# Substitutions in an antibody against the chaperone NapD

A phenylalanine, followed by two histidines and a tyrosine, marks a strand near the end of the target sequence. The target is the chaperone NapD from Azospirillum agricola, possibly just one domain of it, and the binder is an antibody Fv.

Target sequence: MTATPETHISSLVIQHSPDRTEAVRAAASSIAGLDWCASENGKAVVTLVTASAGAVIDHIATLNAVPGVHTTTMVFHHYEPAD

Starting design: VH: QVQLVQSGAEVKKPGASVKVSCKASGYTSIFYLDSWVRQAPGQGLEWMGVIDSFGYTPYAQKLQGRVTMTTDTSTSTAYMELRSLRSDDTAVYYCARIDFDITLVWGQGTTVTVSS VL: DIQMTQSPSSLSASVGDRVTITCRASEDIFNQLSWYQQKPGKAPKLLIYAADKLQTGVPSRFSGSGSGTDFTLTISSLQPEDFATYYCQQDFNGATFGQGTKLEIK

Predicted starting complex, target first:
Amino acid sequence: MTATPETHISSLVIQHSPDRTEAVRAAASSIAGLDWCASENGKAVVTLVTASAGAVIDHIATLNAVPGVHTTTMVFHHYEPAD
Amino acid sequence: QVQLVQSGAEVKKPGASVKVSCKASGYTSIFYLDSWVRQAPGQGLEWMGVIDSFGYTPYAQKLQGRVTMTTDTSTSTAYMELRSLRSDDTAVYYCARIDFDITLVWGQGTTVTVSS
Amino acid sequence: DIQMTQSPSSLSASVGDRVTITCRASEDIFNQLSWYQQKPGKAPKLLIYAADKLQTGVPSRFSGSGSGTDFTLTISSLQPEDFATYYCQQDFNGATFGQGTKLEIK
């Protein structure tokens, strides 16, 4: 199977229980291409670099399943064909 | 609550540059995304690009090479510079911000007129 | 770039009417579609985000639906303050606005 190469860059806002911050960060940081950028009072911003739109959607689902996470919202997404 | 106040109207000649500012007040979040959108007289909305508080800045393809978006975190001010102005760059220029609370706020708009 | 096509480009309606405006994306944008209202001389106002989520403070007569490439904004019972121009915006690849739909009083 041959995939068309793409580079997807997403910014996600995670709302979570404040006392779960380190556990959420640990779970998020295990996702390939995810960078934990900022965190404050039960909210975190992550950036995510993936090869497909489907991968972004799958990672949002993974983050939503982490105990203490209430929502994961994609606030920006951009992609280009990779050469 | 966040308010965005933009710089005043500008009149420019073709070939010049314009730099529009957008100052946030009442803001306490460490993350935000600022979008710039313009609207020519009698026309629809046109997205120009975005900059986040970490410096990520994708621009509309049509404007690549002519636009630069920056932020100054010490003054909570975003800037959009458009170079090599043409008459069809005459528009109202808006900044809009989304933050940690996923709240969208718009500036009041800045009229830029490009005329010979 | 992802092209966004709105229909109709203009619409005449009476207070109390049910109004439907559609937006079609040139490629799959999942649910990354917003609807804006703009009155002359004013900045746009966000009504709907993520295809079907009502922004805080927006009246419940506004609703959104759709996913993939076809999206709809519905105003269930038109009020005098709803006469405006409406834009859809994709935010799946950068952003792109539709060309607008002008809603006028009949």

Every structure and binding outcome here is a computer prediction, not a measurement. Residues are numbered sequentially along each chain, not by an antibody scheme. Each step modifies the incumbent, the best design so far, and is compared with it.

## Heavy-chain Ile30 to Met and Tyr56 to Phe

Heavy-chain Ile30 rests on target Ala38, while heavy-chain Tyr56 contacts target Ile9 and Phe76 and hydrogen-bonds to His78. Does this pair of substitutions strengthen or weaken the predicted complex?

It does neither, and the incumbent stays. Methionine only grazes Ala38. Phenylalanine keeps the ring contacts but lacks the hydroxyl that bonded to His78, which now bonds to light-chain Asn93.

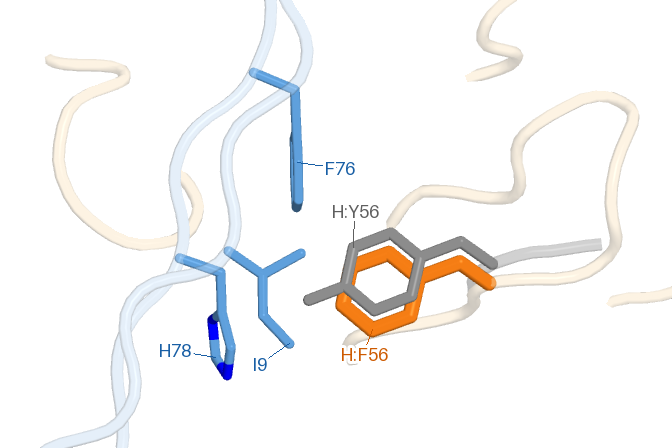
Heavy-chain Tyr56 to Phe, with the old side chain gray, the new one orange, and target Ile9, Phe76 and His78 blue. Throughout, dashed lines are the polar contacts of just the one model drawn; some don't hold up in repeat predictions, and the text doesn't count them.

## Heavy-chain Ile98 to Trp and Phe100 to His

Heavy-chain Ile98 has no stable contact, whereas heavy-chain Phe100 lies against target Ala38, Lys43 and Val45. Is predicted binding up, down or flat after these substitutions?

Down, so both are dropped. Neither new residue can be placed with confidence, so contacts cannot explain the loss.

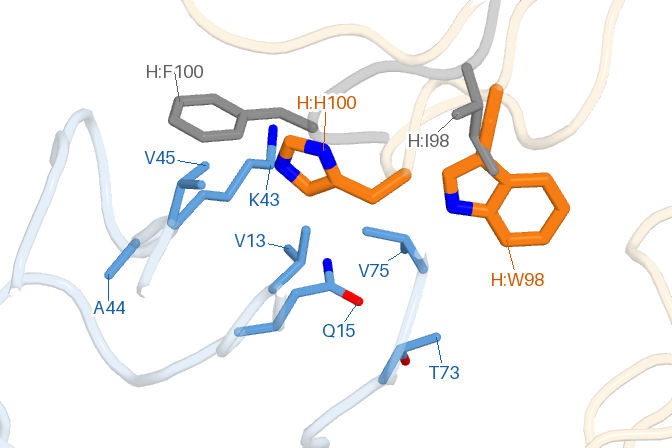
Heavy-chain Ile98 to Trp and Phe100 to His, with target Lys43, Val45 and Val75.

## Heavy-chain Asp101 to Tyr and Ile102 to Trp, light-chain Phe30 to Ile

Heavy-chain Asp101 forms a salt bridge with target Lys43, heavy-chain Ile102 touches target Thr73, and light-chain Phe30 meets the target's helical Ala53 and Ile57. Do these changes affect modelled binding?

They seem to: it weakens, and the incumbent stays. Tyrosine trades the salt bridge for packing, tryptophan adds target Val75, and isoleucine loses Ala53. No single substitution can be blamed.

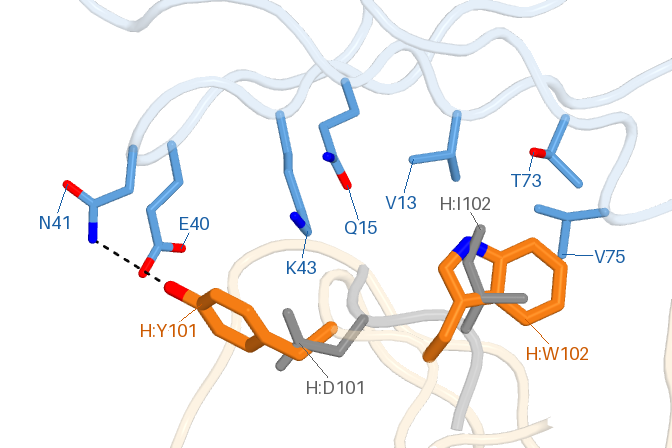
Heavy-chain Asp101 to Tyr and Ile102 to Trp, with target Lys43, Thr73 and Val75.

## Heavy-chain Phe100 to Trp and Ile102 to Arg

Heavy-chain Phe100 covers target Ala38, Lys43 and Val45, and heavy-chain Ile102 meets target Thr73. Do larger side chains strengthen or weaken the predicted complex?

They weaken it and are discarded. Tryptophan keeps only Val45, arginine skims target Thr73 through Val75, and heavy-chain Asp101 loses its salt bridge. The loop probably fits less closely.

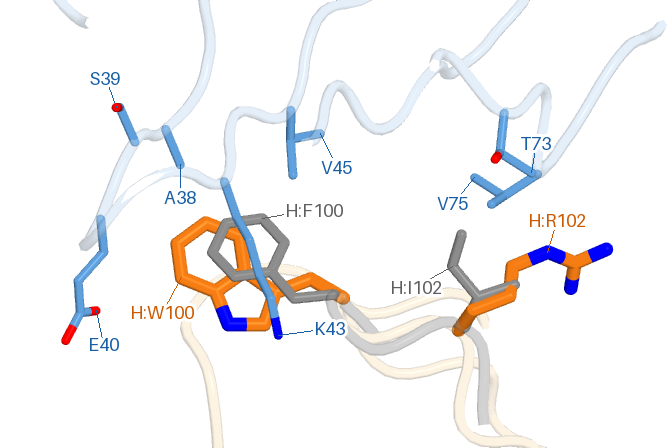
Heavy-chain Phe100 to Trp and Ile102 to Arg, with target Lys43, Val45 and Thr73.

## Heavy-chain Tyr56 to Asn

This tyrosine touches target Ile9 and Phe76 and bonds to His78. Up, down or flat: where does predicted binding go with asparagine?

Flat, leaving the incumbent in place. Asparagine makes no lasting contact, which suggests that the tyrosine contributes little.

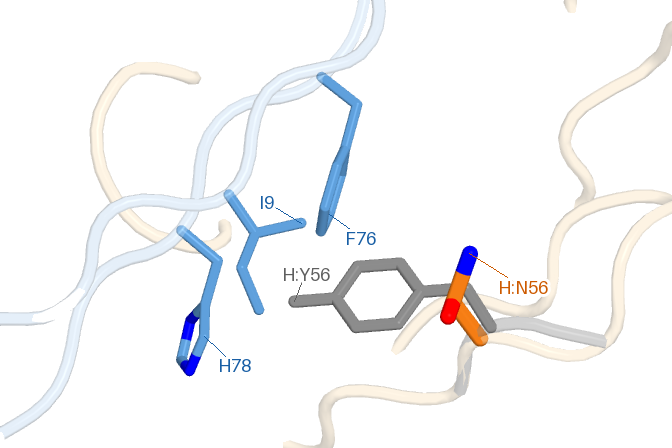
Heavy-chain Tyr56 to Asn, with target Ile9, Phe76 and His78.

## Heavy-chain Phe31 to Trp, light-chain Asp91 to Tyr

Heavy-chain Phe31 sits on target Val45 and Val75, and light-chain Asp91 brushes target His77. Does this step affect computed binding?

It seems to: binding improves, and this design becomes the incumbent. Tryptophan keeps both valines and reaches target Val13, although heavy-chain Tyr56 loses its hydrogen bond. The new tyrosine only brushes target Met74 and His77. Fuller coverage of the nonpolar valines is the likelier cause, but neither substitution is tested alone.

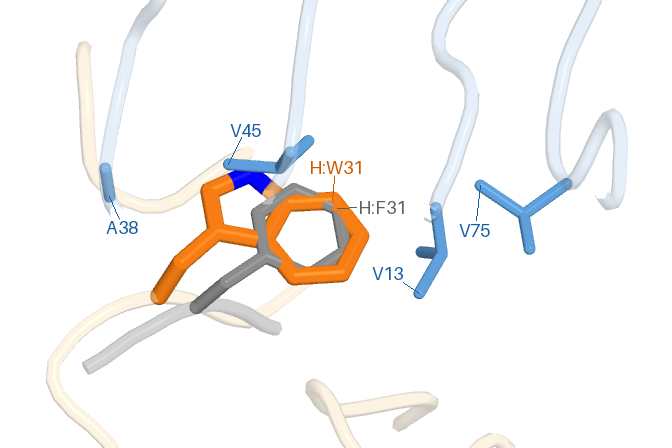
Heavy-chain Phe31 to Trp, with target Val13, Val45 and Val75.

## Heavy-chain Pro58 to His

In the incumbent, this proline contacts target Phe76. Does histidine strengthen or weaken the predicted complex?

It strengthens it and is carried forward. Histidine lies against both Phe76 and target His78, so its flat ring probably covers this face of the strand better.

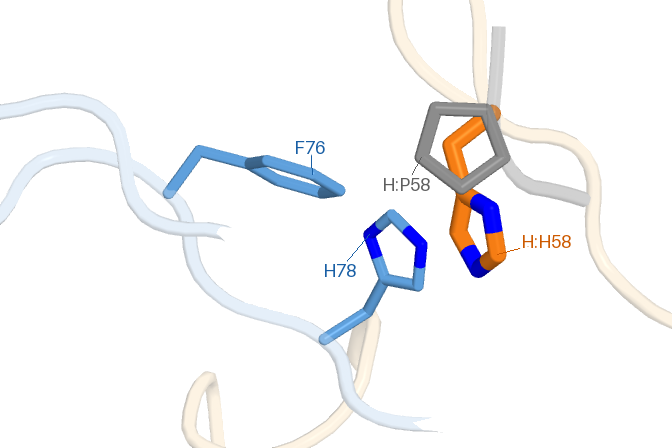
Heavy-chain Pro58 to His, with target Phe76 and His78.

## Heavy-chain Ile30 to Val and Leu104 to Glu, light-chain Phe92 to Trp

Heavy-chain Ile30 touches target Ala38 and Glu40, and heavy-chain Leu104 has no stable contact. Light-chain Phe92 meets target Ala53, His77 and Tyr79, with a backbone hydrogen bond to His77. Is predicted binding up, down or flat afterward?

Up, and all three join the incumbent. Tryptophan keeps the old contacts and adds target Met74. Valine leaves Ala38 but gains a backbone bond to Glu40, and heavy-chain Phe100 gains one to target Gln15. The new glutamate finds no steady partner. Added packing and backbone bonding may both help, but their shares are unknown.

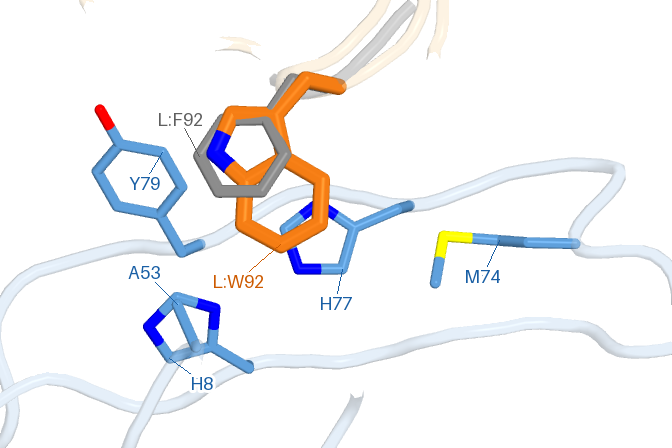
Light-chain Phe92 to Trp, with target Ala53, Met74, His77 and Tyr79.

## Heavy-chain Phe54 to Asn and Phe100 to Ile

Heavy-chain Phe54 covers target Cys37 and Ala38. Heavy-chain Phe100 now contacts target Ala38, Glu40, Lys43, Ala44 and Val45, besides bonding to Gln15. Does replacing both rings affect modelled binding?

It doesn't appear to, and the incumbent stays. Asparagine grazes Cys37, and heavy-chain Trp31 loses target Val13. Isoleucine holds Lys43 through Val45, which may be the packing that counts.

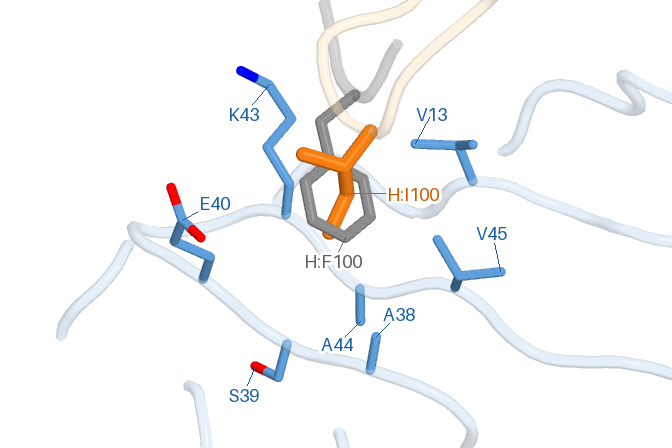
Heavy-chain Phe100 to Ile, with target Ala38, Glu40, Lys43 and Val45.

## Light-chain Asn93 to Asp

This asparagine touches target His78 and Tyr79 and bonds to the Tyr79 backbone. Does aspartate strengthen or weaken the predicted complex?

Neither, so it is not kept. Aspartate stays against Tyr79 but bonds to His78 instead, while heavy-chain Phe100 loses its bond to target Gln15. The exchange looks roughly even.

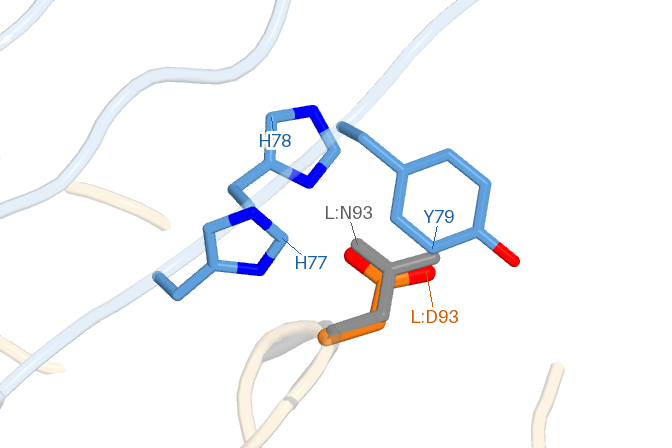
Light-chain Asn93 to Asp, with target His77, His78 and Tyr79.

## Heavy-chain Phe100 to Ile

This phenylalanine spans target Ala38, Glu40 and Lys43 through Val45, and its backbone bonds to Gln15. Up, down or flat: how is predicted binding with isoleucine alone?

Flat, and the incumbent stands. Only the contacts with Lys43 through Val45 remain, and heavy-chain Trp31 again loses target Val13. A branched nonpolar side chain apparently serves as well as the ring.

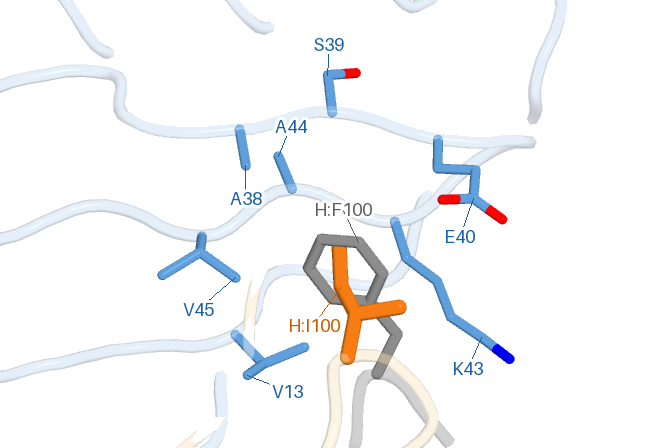
Heavy-chain Phe100 to Ile, with target Lys43, Ala44 and Val45.

## Heavy-chain Phe54 to Asn and Ile98 to Leu, light-chain Phe30 to Tyr

Heavy-chain Phe54 contacts target Cys37 and Ala38, heavy-chain Ile98 grazes target Val75, and light-chain Phe30 meets target Ala53 and Ile57. Do these substitutions affect computed binding?

They don't appear to, and none is kept. Asparagine gives up most of the ring's contact, while tyrosine preserves the helix contacts. Leucine settles on Val75 as heavy-chain Trp31 leaves it, perhaps an even trade.

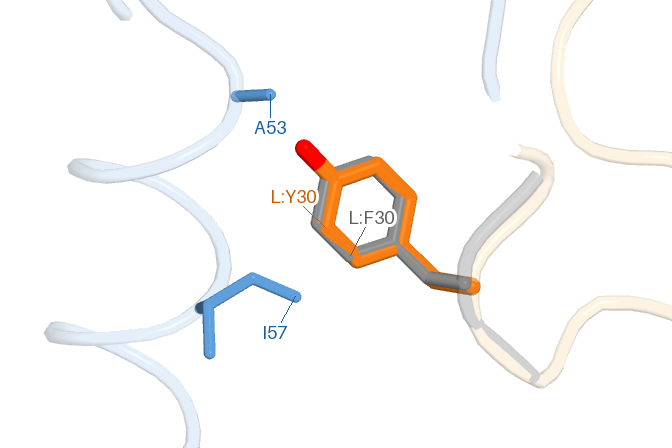
Light-chain Phe30 to Tyr, with target Ala53 and Ile57.

## Heavy-chain Leu33 to Met, light-chain Asn31 to Thr

Heavy-chain Leu33 now only skims target Val75 and Phe76, and light-chain Asn31 has no stable contact. Does this step strengthen or weaken the predicted complex?

It does neither, so the incumbent stays. Methionine rests on Phe76, apparently adding little, and threonine finds no steady partner.

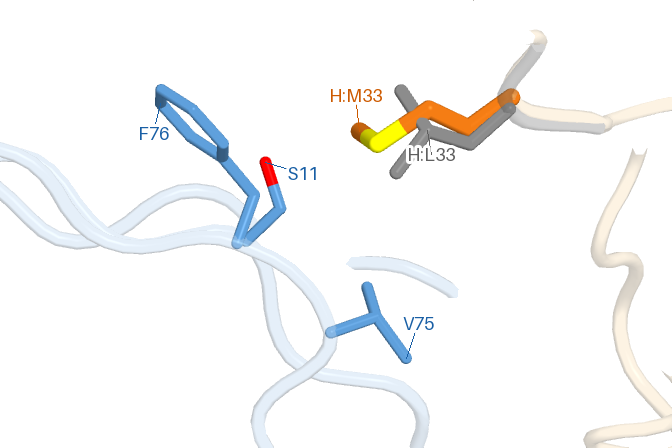
Heavy-chain Leu33 to Met, with target Ser11, Val75 and Phe76.

## Heavy-chain Phe100 to Lys, light-chain Asn93 to Asp and Gly94 to Thr

Heavy-chain Phe100 covers target Ala38, Glu40 and Lys43 through Val45. Light-chain Asn93 meets target His78 and Tyr79, and light-chain Gly94 bonds backbone to backbone with target His77. Is predicted binding up, down or flat after these changes?

Down, and all are dropped. The light-chain backbone bond survives, but lysine touches only Glu40 and Lys43. Heavy-chain Val30 loses target Glu40, and heavy-chain Trp31 loses target Val13. Since the aspartate alone is neutral, lost nonpolar packing is a plausible cause, though threonine may contribute.

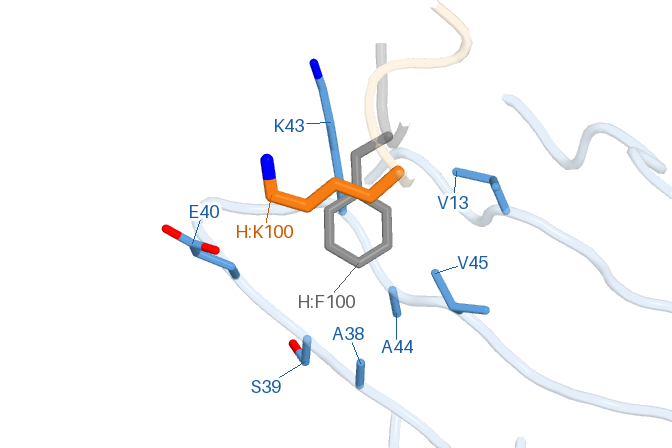
Heavy-chain Phe100 to Lys, with target Glu40, Lys43, Ala44 and Val45.

## Light-chain Phe30 to Trp

This phenylalanine leans on target Ala53 and Ile57. Does tryptophan affect modelled binding?

It doesn't appear to, and the incumbent remains. The larger ring keeps Ile57 and exchanges Ala53 for target Ile60, seemingly moving the contact without improving it.

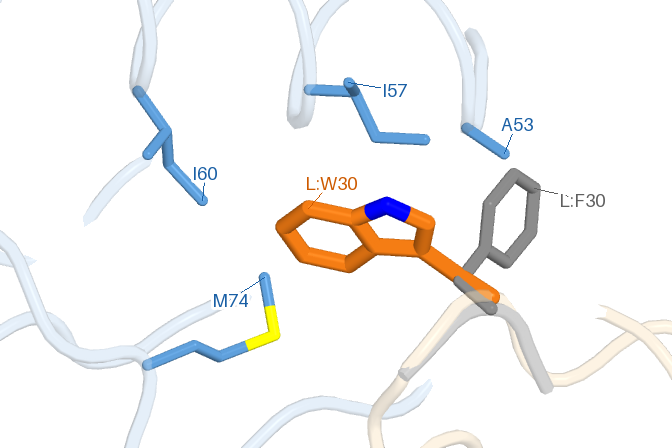
Light-chain Phe30 to Trp, with target Ala53, Ile57 and Ile60.

## Heavy-chain Asp34 to Ile and Phe100 to Ile, light-chain Phe30 to Tyr

Heavy-chain Asp34 has no stable contact, heavy-chain Phe100 covers target Ala38, Glu40 and Lys43 through Val45, and light-chain Phe30 meets target Ala53 and Ile57. Does this combination strengthen or weaken the predicted complex?

Neither, and it is set aside. Heavy-chain Ile34 gains no contact, heavy-chain Ile100 keeps most of the packing, and tyrosine holds the helix. Heavy-chain Asp101 still touches target Lys43 but loses the salt bridge, suggesting that the bridge is dispensable.

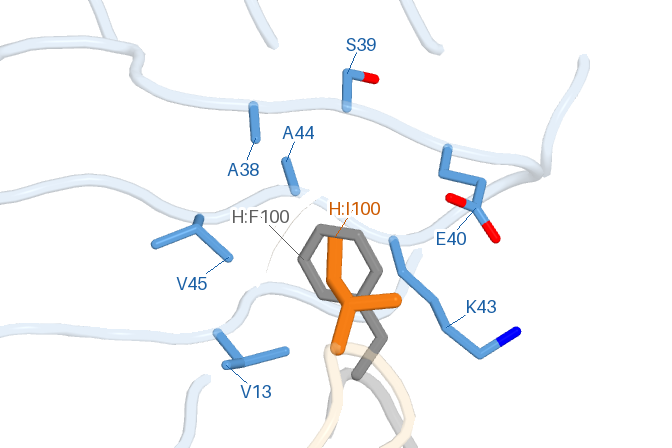
Heavy-chain Phe100 to Ile, with target Glu40, Lys43, Ala44 and Val45.

## Heavy-chain Trp31 to Leu

This tryptophan lies across target Val13, Val45 and Val75. Up, down or flat: where does predicted binding go with leucine?

Down sharply, so tryptophan stays. Leucine touches target Ala38 and Val45 but misses both Val13 and Val75, whereas earlier neutral steps lose at most one of those tryptophan contacts. Heavy-chain Val30 also loses target Glu40, and heavy-chain Phe54 loses Ala38. Leucine is probably too small to span the patch.

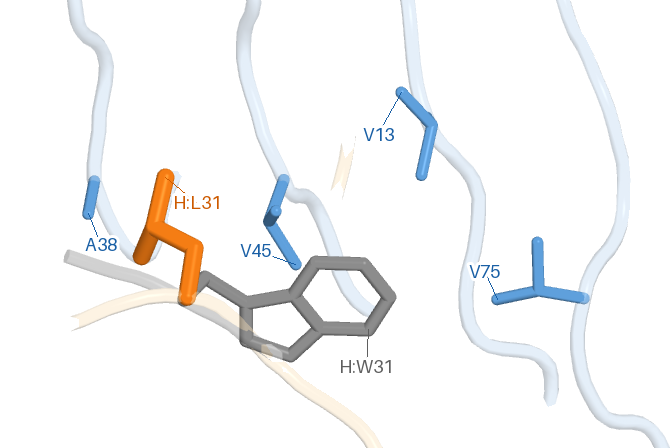
Heavy-chain Trp31 to Leu, with target Val13, Ala38, Val45 and Val75.

## Heavy-chain Leu33 to Ile, light-chain Glu27 to Val and Trp92 to Gln

Heavy-chain Leu33 skims target Val75 and Phe76, light-chain Glu27 hydrogen-bonds to target Tyr79, and light-chain Trp92 covers target Ala53, Met74, His77 and Tyr79. Does this step affect computed binding?

It seems to: binding weakens, and the incumbent stays. Isoleucine rests on Phe76, valine loses Tyr79, and glutamine bonds to His77 but gives up the ring's packing. That lost packing is a likely cause, though it is not isolated.

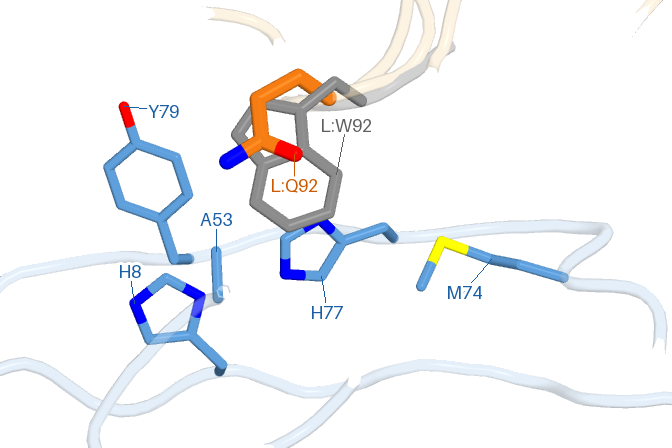
Light-chain Trp92 to Gln, with target Ala53, Met74, His77 and Tyr79.

## The resulting design and what NapD wants

The best design carries heavy-chain Ile30 to Val, Phe31 to Trp, Pro58 to His and Leu104 to Glu, with light-chain Asp91 to Tyr and Phe92 to Trp. It is predicted to bind far better than the start, and its interface is modelled with confidence.

Final design: VH: QVQLVQSGAEVKKPGASVKVSCKASGYTSVWYLDSWVRQAPGQGLEWMGVIDSFGYTHYAQKLQGRVTMTTDTSTSTAYMELRSLRSDDTAVYYCARIDFDITEVWGQGTTVTVSS VL: DIQMTQSPSSLSASVGDRVTITCRASEDIFNQLSWYQQKPGKAPKLLIYAADKLQTGVPSRFSGSGSGTDFTLTISSLQPEDFATYYCQQYWNGATFGQGTKLEIK

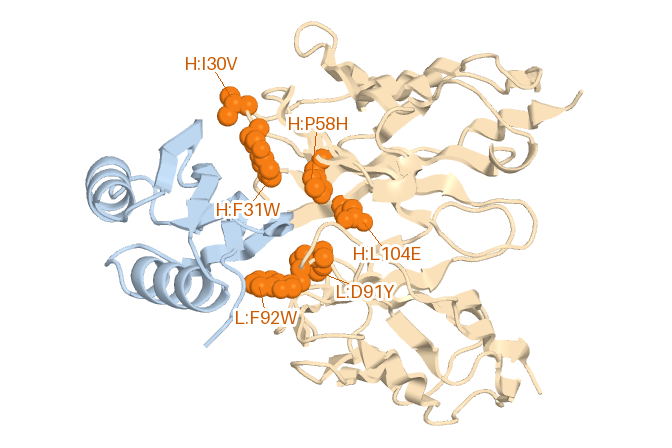
The whole final complex, with the target pale blue, the binder pale orange and side chains that differ from the start as orange spheres.

The predictions favor broad rings against the target's strands. The clearest cases, each tested by a single substitution, are heavy-chain Trp31 over target Val13, Val45 and Val75, and heavy-chain His58 against target Phe76 and His78. Combined steps also support light-chain Trp92 beside target Met74 and His77, where light-chain residues 92 to 94 hydrogen-bond along the strand.

At heavy-chain position 100, the predictions favor Phe or Ile against target Lys43 through Val45. Light-chain position 30 accepts Phe, Tyr or Trp on the target helix, while heavy-chain positions 54 and 56 can give up their rings at little predicted cost.

Above all, the predictions argue against shrinking heavy-chain Trp31 to Leu. With less certainty, because other substitutions accompany them, they also disfavor His, Trp or Lys at heavy-chain position 100, Trp or Arg at heavy-chain position 102, and Gln at light-chain position 92.